Q: The target is a DNA-binding ferritin-like protein from the Terrabacteria group, possibly a single domain of it: MSNQKLQQMLNQQVANLNLMYIKLHNYHWFVKGDLFFTLHEKFEEFYNEITGKMDEVAERLLTIGGKPYATLKEYAANATLPEAHGNEKAEEMVKQLIDDFNQLITEFGEALKEADHIGDNVTNDMLIGMQGDLEKHIWMLNSYLGNASKAVHQMA

The starting design is a 66-residue minibinder: DLDFEYMAAWERAFAILKGGIKATEANRQFLQEAISIVEGRNATSQPARMALRLSRHLLKRIRQQQ

This is the structural model for those sequences.
Amino acid sequence: MSNQKLQQMLNQQVANLNLMYIKLHNYHWFVKGDLFFTLHEKFEEFYNEITGKMDEVAERLLTIGGKPYATLKEYAANATLPEAHGNEKAEEMVKQLIDDFNQLITEFGEALKEADHIGDNVTNDMLIGMQGDLEKHIWMLNSYLGNASKAVHQMA
Amino acid sequence: DLDFEYMAAWERAFAILKGGIKATEANRQFLQEAISIVEGRNATSQPARMALRLSRHLLKRIRQQQ
């Protein structure tokens, strides 16, 4: 059974993960506000994790006979996630990351269904693990938004 | 809050995934119990769904190794 469709799906994620790496650096450098230290450290933690995931996906793609995107032009042409606008406030950054992580989870879900269909258990397990990491981050970021909202109400 | 209990179950299931999905009796019993707890409580929070989905996947994979 051909794995060409899975190769294309994984390569799209190589592009998305590189886009996220850049976005998380933008947020890391430009975040301001009351929770600066927490978010500044968290965005760095996230981009270190994201580059590790990109490497895992790219190396898996090589292992199954594909050719990972490896130029900035290829990443820009093939990513489905939006870039940072450049002037987001801290809460906007967090909300955008939640949306992006949910989009990645959705796209990983399509890819792992294809991996299951063609009997590629290794790719299936890898993508399930990556989904789990992102789901935990979403849960934590939503908790952050709840705490930030409470702090704003108290000041008002 | 039961969500921290579900997150703890998810963390233990995630460790099984990262450890190569070893088909030990301890792993099987834990995964079965985690599923039973979430299902028995009809829990639908995000942590509950995470724990349930991962535990079901791992149990399926352990059974395939037999």

Where do they meet?

A: Binder helices 1 and 3 lie against a helical surface of the target. It includes acidic D125, D133 and E135, basic K136, the small G129 and G132, and hydrophobic I128, I138 and W139. All structures and binding effects here are predictions, not experimental findings. Each trial is compared with the baseline, the best design so far.

Q: The first trial makes the binder substitutions W10K, F14R and I21Y. W10 rests on target G132 and K136, F14 covers G129, and I21 grazes D125. What happens?

A: The variant is a far poorer predicted binder, with no reliable docking arrangement. Losing two aromatic contacts may matter, but no single substitution can be blamed.

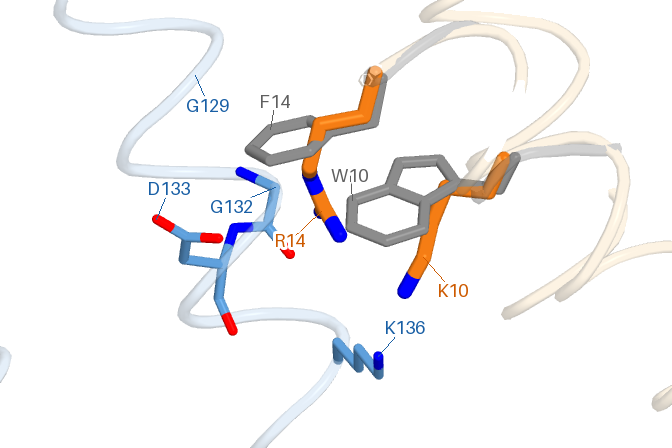
W10K and F14R, laid onto the earlier pose near target G129, G132, D133 and K136, with old side chains gray, new ones orange and target residues blue. Throughout, dashed lines are the polar contacts of just the one model drawn; the text follows the consensus of the predictions, so the two can differ.

Q: What about F4E, F14E and M50H? F4 leans on target W139, F14 on G129, and M50 on E135 and K136.

A: Together they are predicted to be strongly deleterious, and the model cannot place the binder confidently. An already acidic surface may repel the added glutamates.

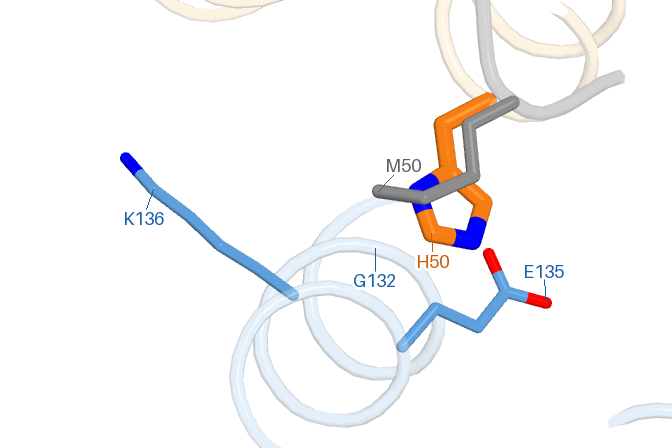
M50H beside target G132, E135 and K136.

Q: Binder Q29, in helix 2, has no consistent target contact. What does Q29R do?

A: It is predicted to be neutral and is not kept. The arginine finds no lasting partner either.

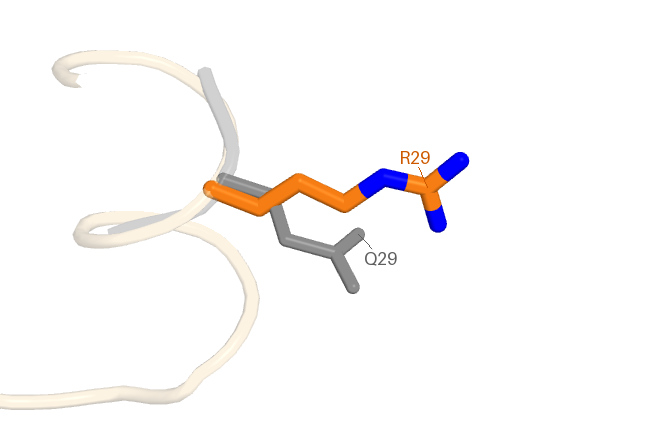
Q29R, with no target residue near enough to show.

Q: Next come M7G, L17V and H57E. M7 contacts target K136 and W139, L17 lies against D125, and H57 hydrogen-bonds to D125 while resting on I128.

A: This variant is much less likely to bind, by the model, and has no dependable pose. Glycine removes a side chain and can loosen a helix, valine shortens the reach, and glutamate brings like charge toward D125. Any could contribute.

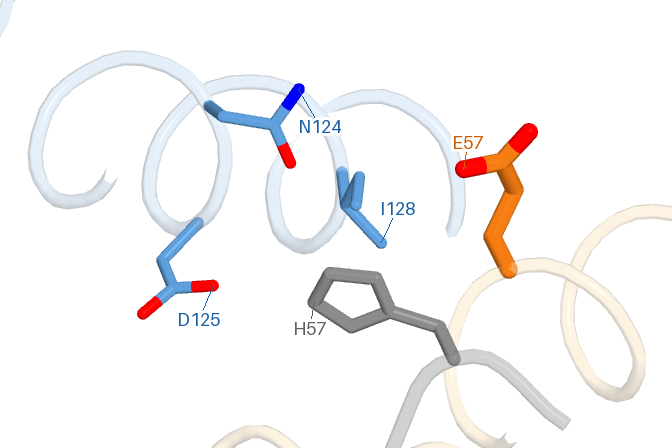
H57E beside target N124, D125 and I128.

Q: And F4Q, I37T and Q46M? F4 sits on target W139, I37 is off the interface, and Q46 touches W139 and hydrogen-bonds to the E135 backbone.

A: The trio is predicted to strengthen binding and becomes the baseline. M46 gives up the hydrogen bond but packs against E135, I138 and W139. Q4 only brushes W139, and T37 stays off the interface. A flexible, nonpolar methionine plausibly suits this hydrophobic patch, though its effect is not isolated.

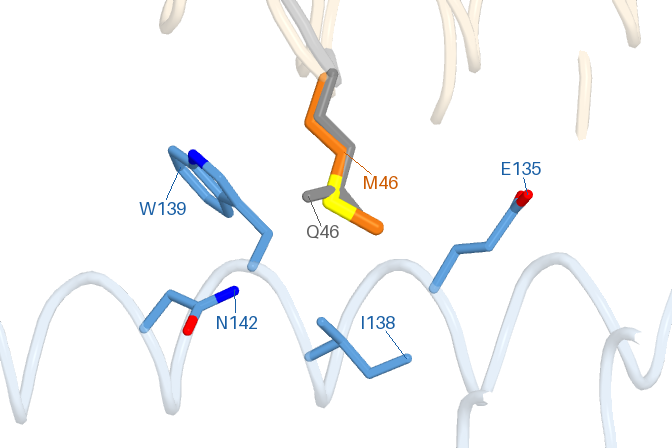
Q46M among target E135, I138, W139 and N142.

Q: Binder G19 in helix 1 makes no steady contact. How does G19A fare?

A: Predicted binding is essentially unchanged, so the baseline stands. Alanine generally favors helices, but it adds no lasting contact here.

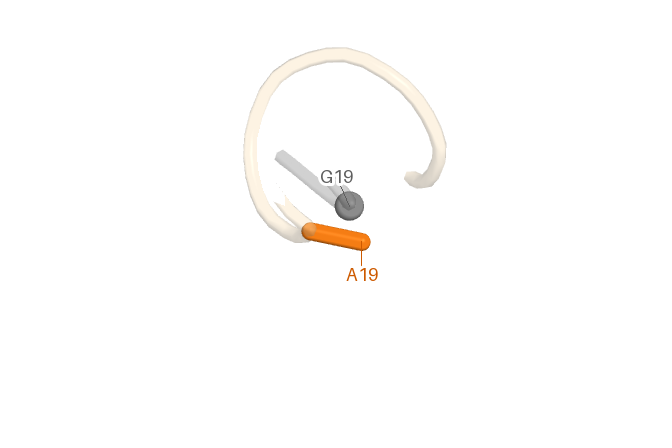
G19A, with no target residue in drawing range.

Q: What if L17, which lies against target D125, is changed through L17T?

A: Binding is predicted to weaken sharply, and no convincing pose emerges. Threonine is shorter and more polar, so it probably cannot replace leucine's packing.

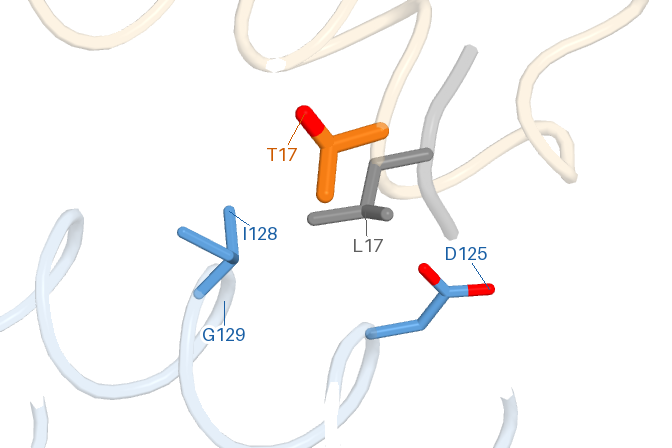
L17T near target D125, I128 and G129.

Q: The binder's loop residue I21 just reaches target D125. What does I21K do?

A: It is predicted to be deleterious. Yet K21 packs against D125 and forms a salt bridge with it, while binder R61 gains a hydrogen bond to target N121. These contacts do not explain the loss.

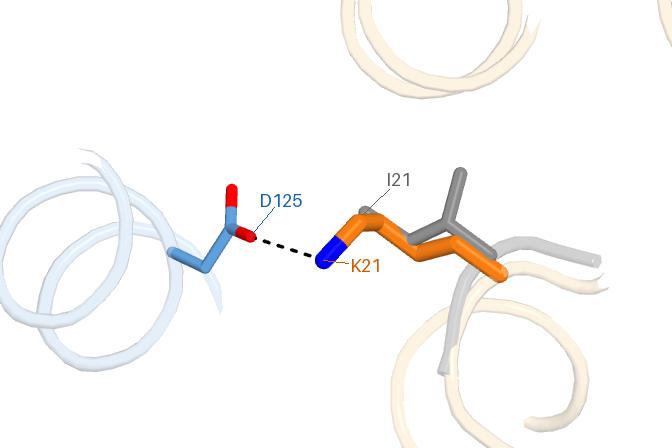
I21K beside target D125.

Q: W10 spans target G132 and K136. What follows from W10H?

A: The result is a much poorer predicted binder. H10 only skims G132 and loses K136. Glycine leaves the target's helix surface open, and histidine's small ring probably cannot cover it as tryptophan does.

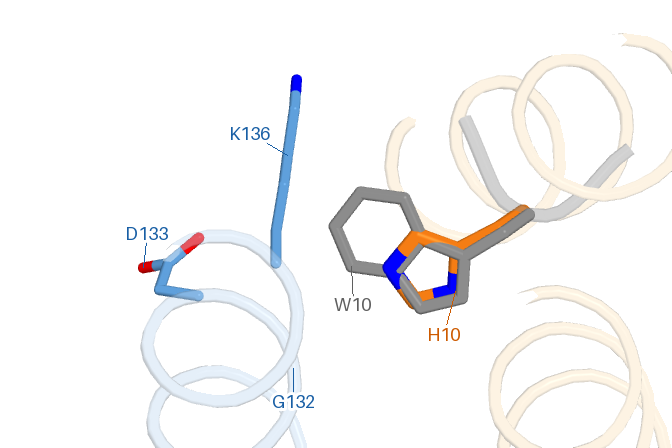
W10H near target G132, D133 and K136.

Q: L17W puts a larger side chain in place of the leucine against target D125. What is the effect?

A: It is predicted to be highly deleterious. W17 hydrogen-bonds to the D125 backbone and packs against G129, and binder H57 gains a hydrogen bond to target N124, but binder M7 loses its packing on K136. The bulky ring may shift how the helices sit.

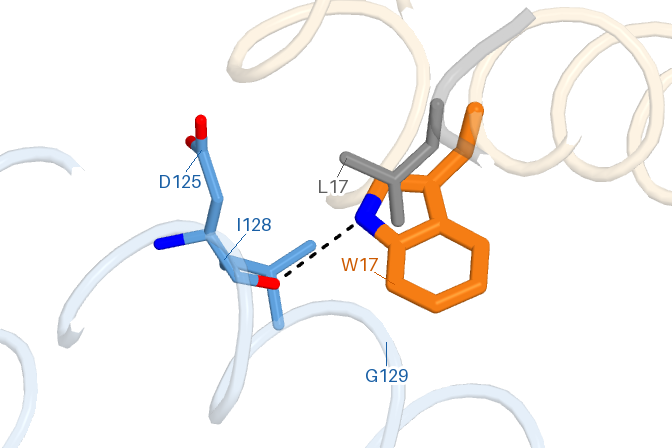
L17W near target D125, I128 and G129.

Q: And L17S, at that same contact with D125?

A: By the model, it is far less likely to bind, with no settled pose. Smaller and larger replacements both fare badly, suggesting that leucine's size and nonpolar shape fit this spot.

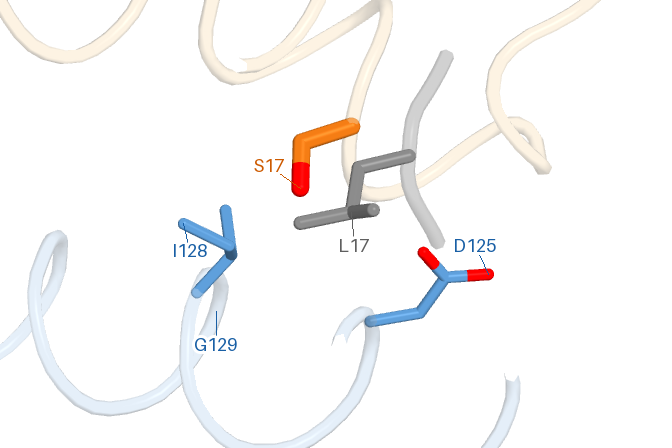
L17S near target D125, I128 and G129.

Q: The next trial combines W10Y, M46L and M50W. W10 contacts target G132 and K136, M46 contacts E135, I138 and W139, and M50 contacts E135 and K136.

A: The combination is predicted to weaken binding greatly, leaving the pose uncertain. All three side chains remain largely hydrophobic, so shape probably matters too, though their effects cannot be separated.

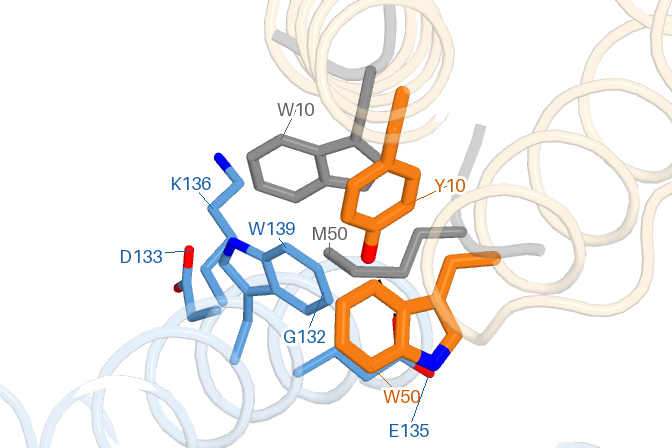
W10Y and M50W near target G132, D133, E135, K136 and W139.

Q: Binder R61 rests on target N121 and forms a salt bridge with D125. How does R61K compare?

A: It is a poorer predicted binder. K61 keeps the salt bridge and hydrogen-bonds to N121 and N124, but binder H57 loses its hydrogen bond to D125. Arginine's broad charged group may better support the arrangement around that aspartate.

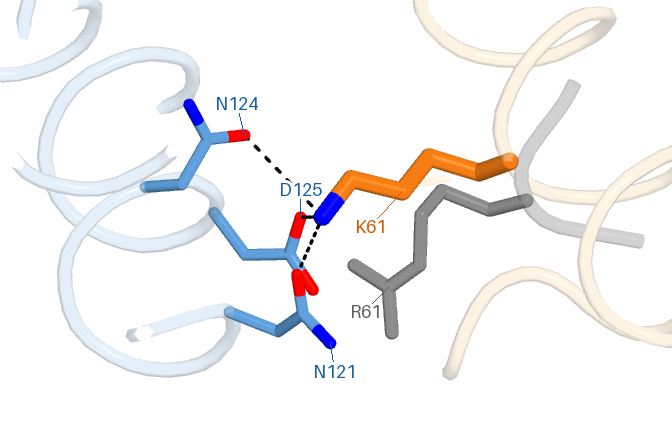
R61K beside target N121, N124 and D125.

Q: What about F14K, replacing the ring that covers target G129?

A: It is predicted to be beneficial and becomes the baseline. K14 forms a salt bridge with target D133, and binder W10 now packs against D133 too. Pairing with that acid seems more useful than covering G129. The earlier F14R came with two other substitutions, including the loss of W10, so it does not rule out positive charge here.

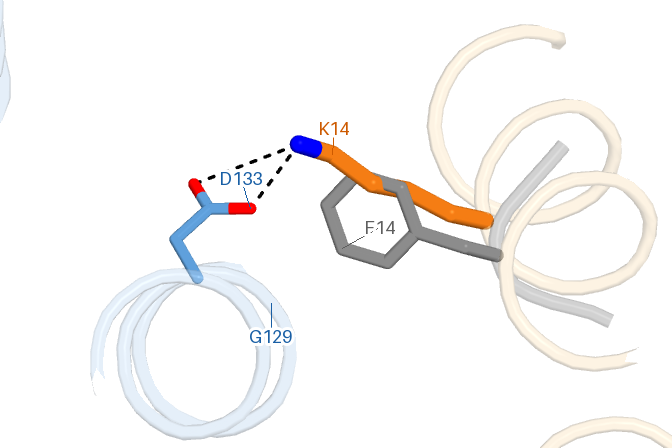
F14K beside target G129 and D133.

Q: Binder K60 makes glancing contact with target D116. What does K60R change?

A: The model rates it about as likely to bind, and it is not carried forward. R60 has no persistent contact, suggesting that this edge of the site contributes little.

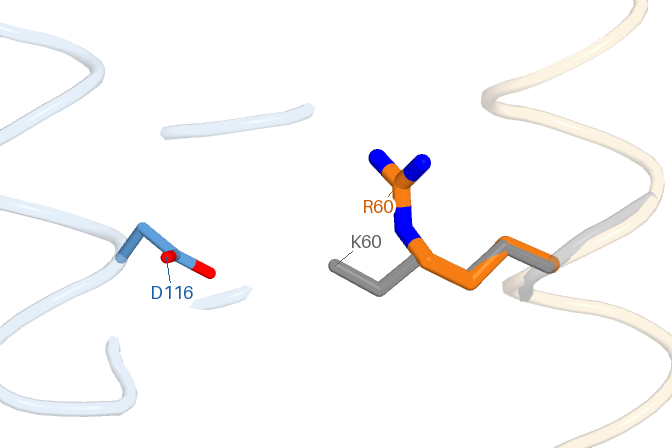
K60R near target D116.

Q: W10 now touches target G132, D133 and K136. What happens with W10I?

A: Binding is predicted to be much weaker, with no trustworthy pose. Isoleucine is hydrophobic but lacks a broad, flat face. As with histidine, it probably covers too little surface.

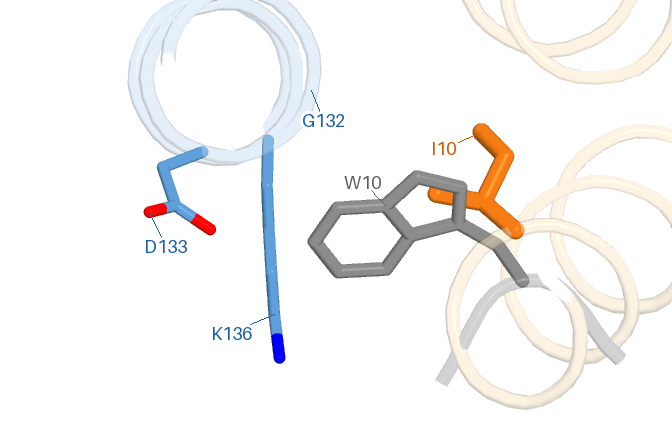
W10I near target G132, D133 and K136.

Q: And M50A, R53H and R61Y? M50 lies on target E135 and K136, R53 forms a salt bridge with E135, and R61 forms one with D125 while touching N121.

A: This is a far poorer predicted binder, which the model cannot dock with confidence. Removing two positive charges and shrinking a packing residue probably undermines helix 3's hold, though the individual costs are unknown.

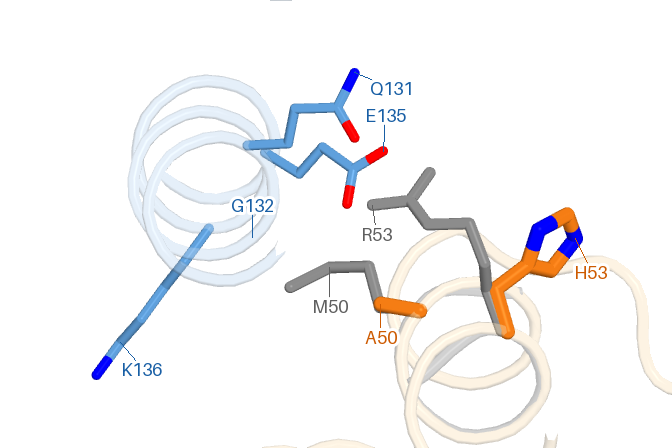
R53H and M50A, laid onto the earlier pose near target Q131, G132, E135 and K136.

Q: Which design is best overall?

A: The one carrying F4Q, F14K, I37T and Q46M: DLDQEYMAAWERAKAILKGGIKATEANRQFLQEAISTVEGRNATSMPARMALRLSRHLLKRIRQQQ

It is a far better predicted binder than the starting design, with a confidently modelled interface.

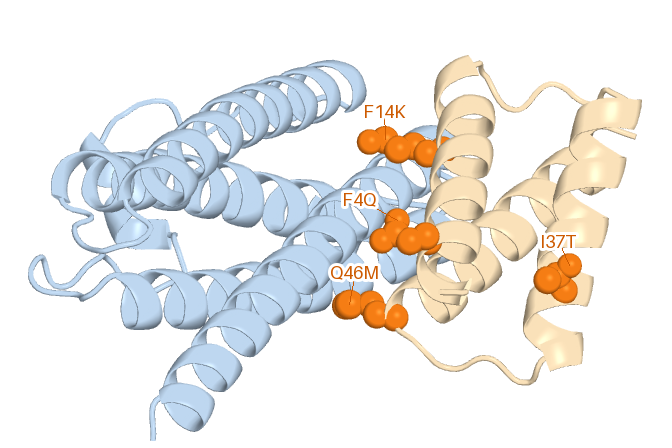
The final complex, with the target pale blue, the binder pale orange and side chains that differ from the start as orange spheres.

Q: What does this target want from a binder?

A: The predictions favor closely fitted packing flanked by complementary charges. On binder helix 1, that means a broad tryptophan at position 10 over target G132, D133 and K136, and a mid-sized leucine at 17 against D125. Binder M7, M46, P47 and M50 supply nonpolar packing across the target patch formed by E135, K136, I138 and W139, although none is tested alone.

For charge, they favor binder K14 facing target D133, and R61 facing D125 alongside the hydrogen bond from H57. The best model also pairs binder R53 with target E135 and binder E11 with target K136.

They argue against shrinking W10, resizing L17, or placing lysine at 21 or 61, and more tentatively against adding acids opposite the target's aspartates. The substitutions tried at 19, 29 and 60 make little difference, and an extra salt bridge or hydrogen bond does not guarantee a better predicted binder.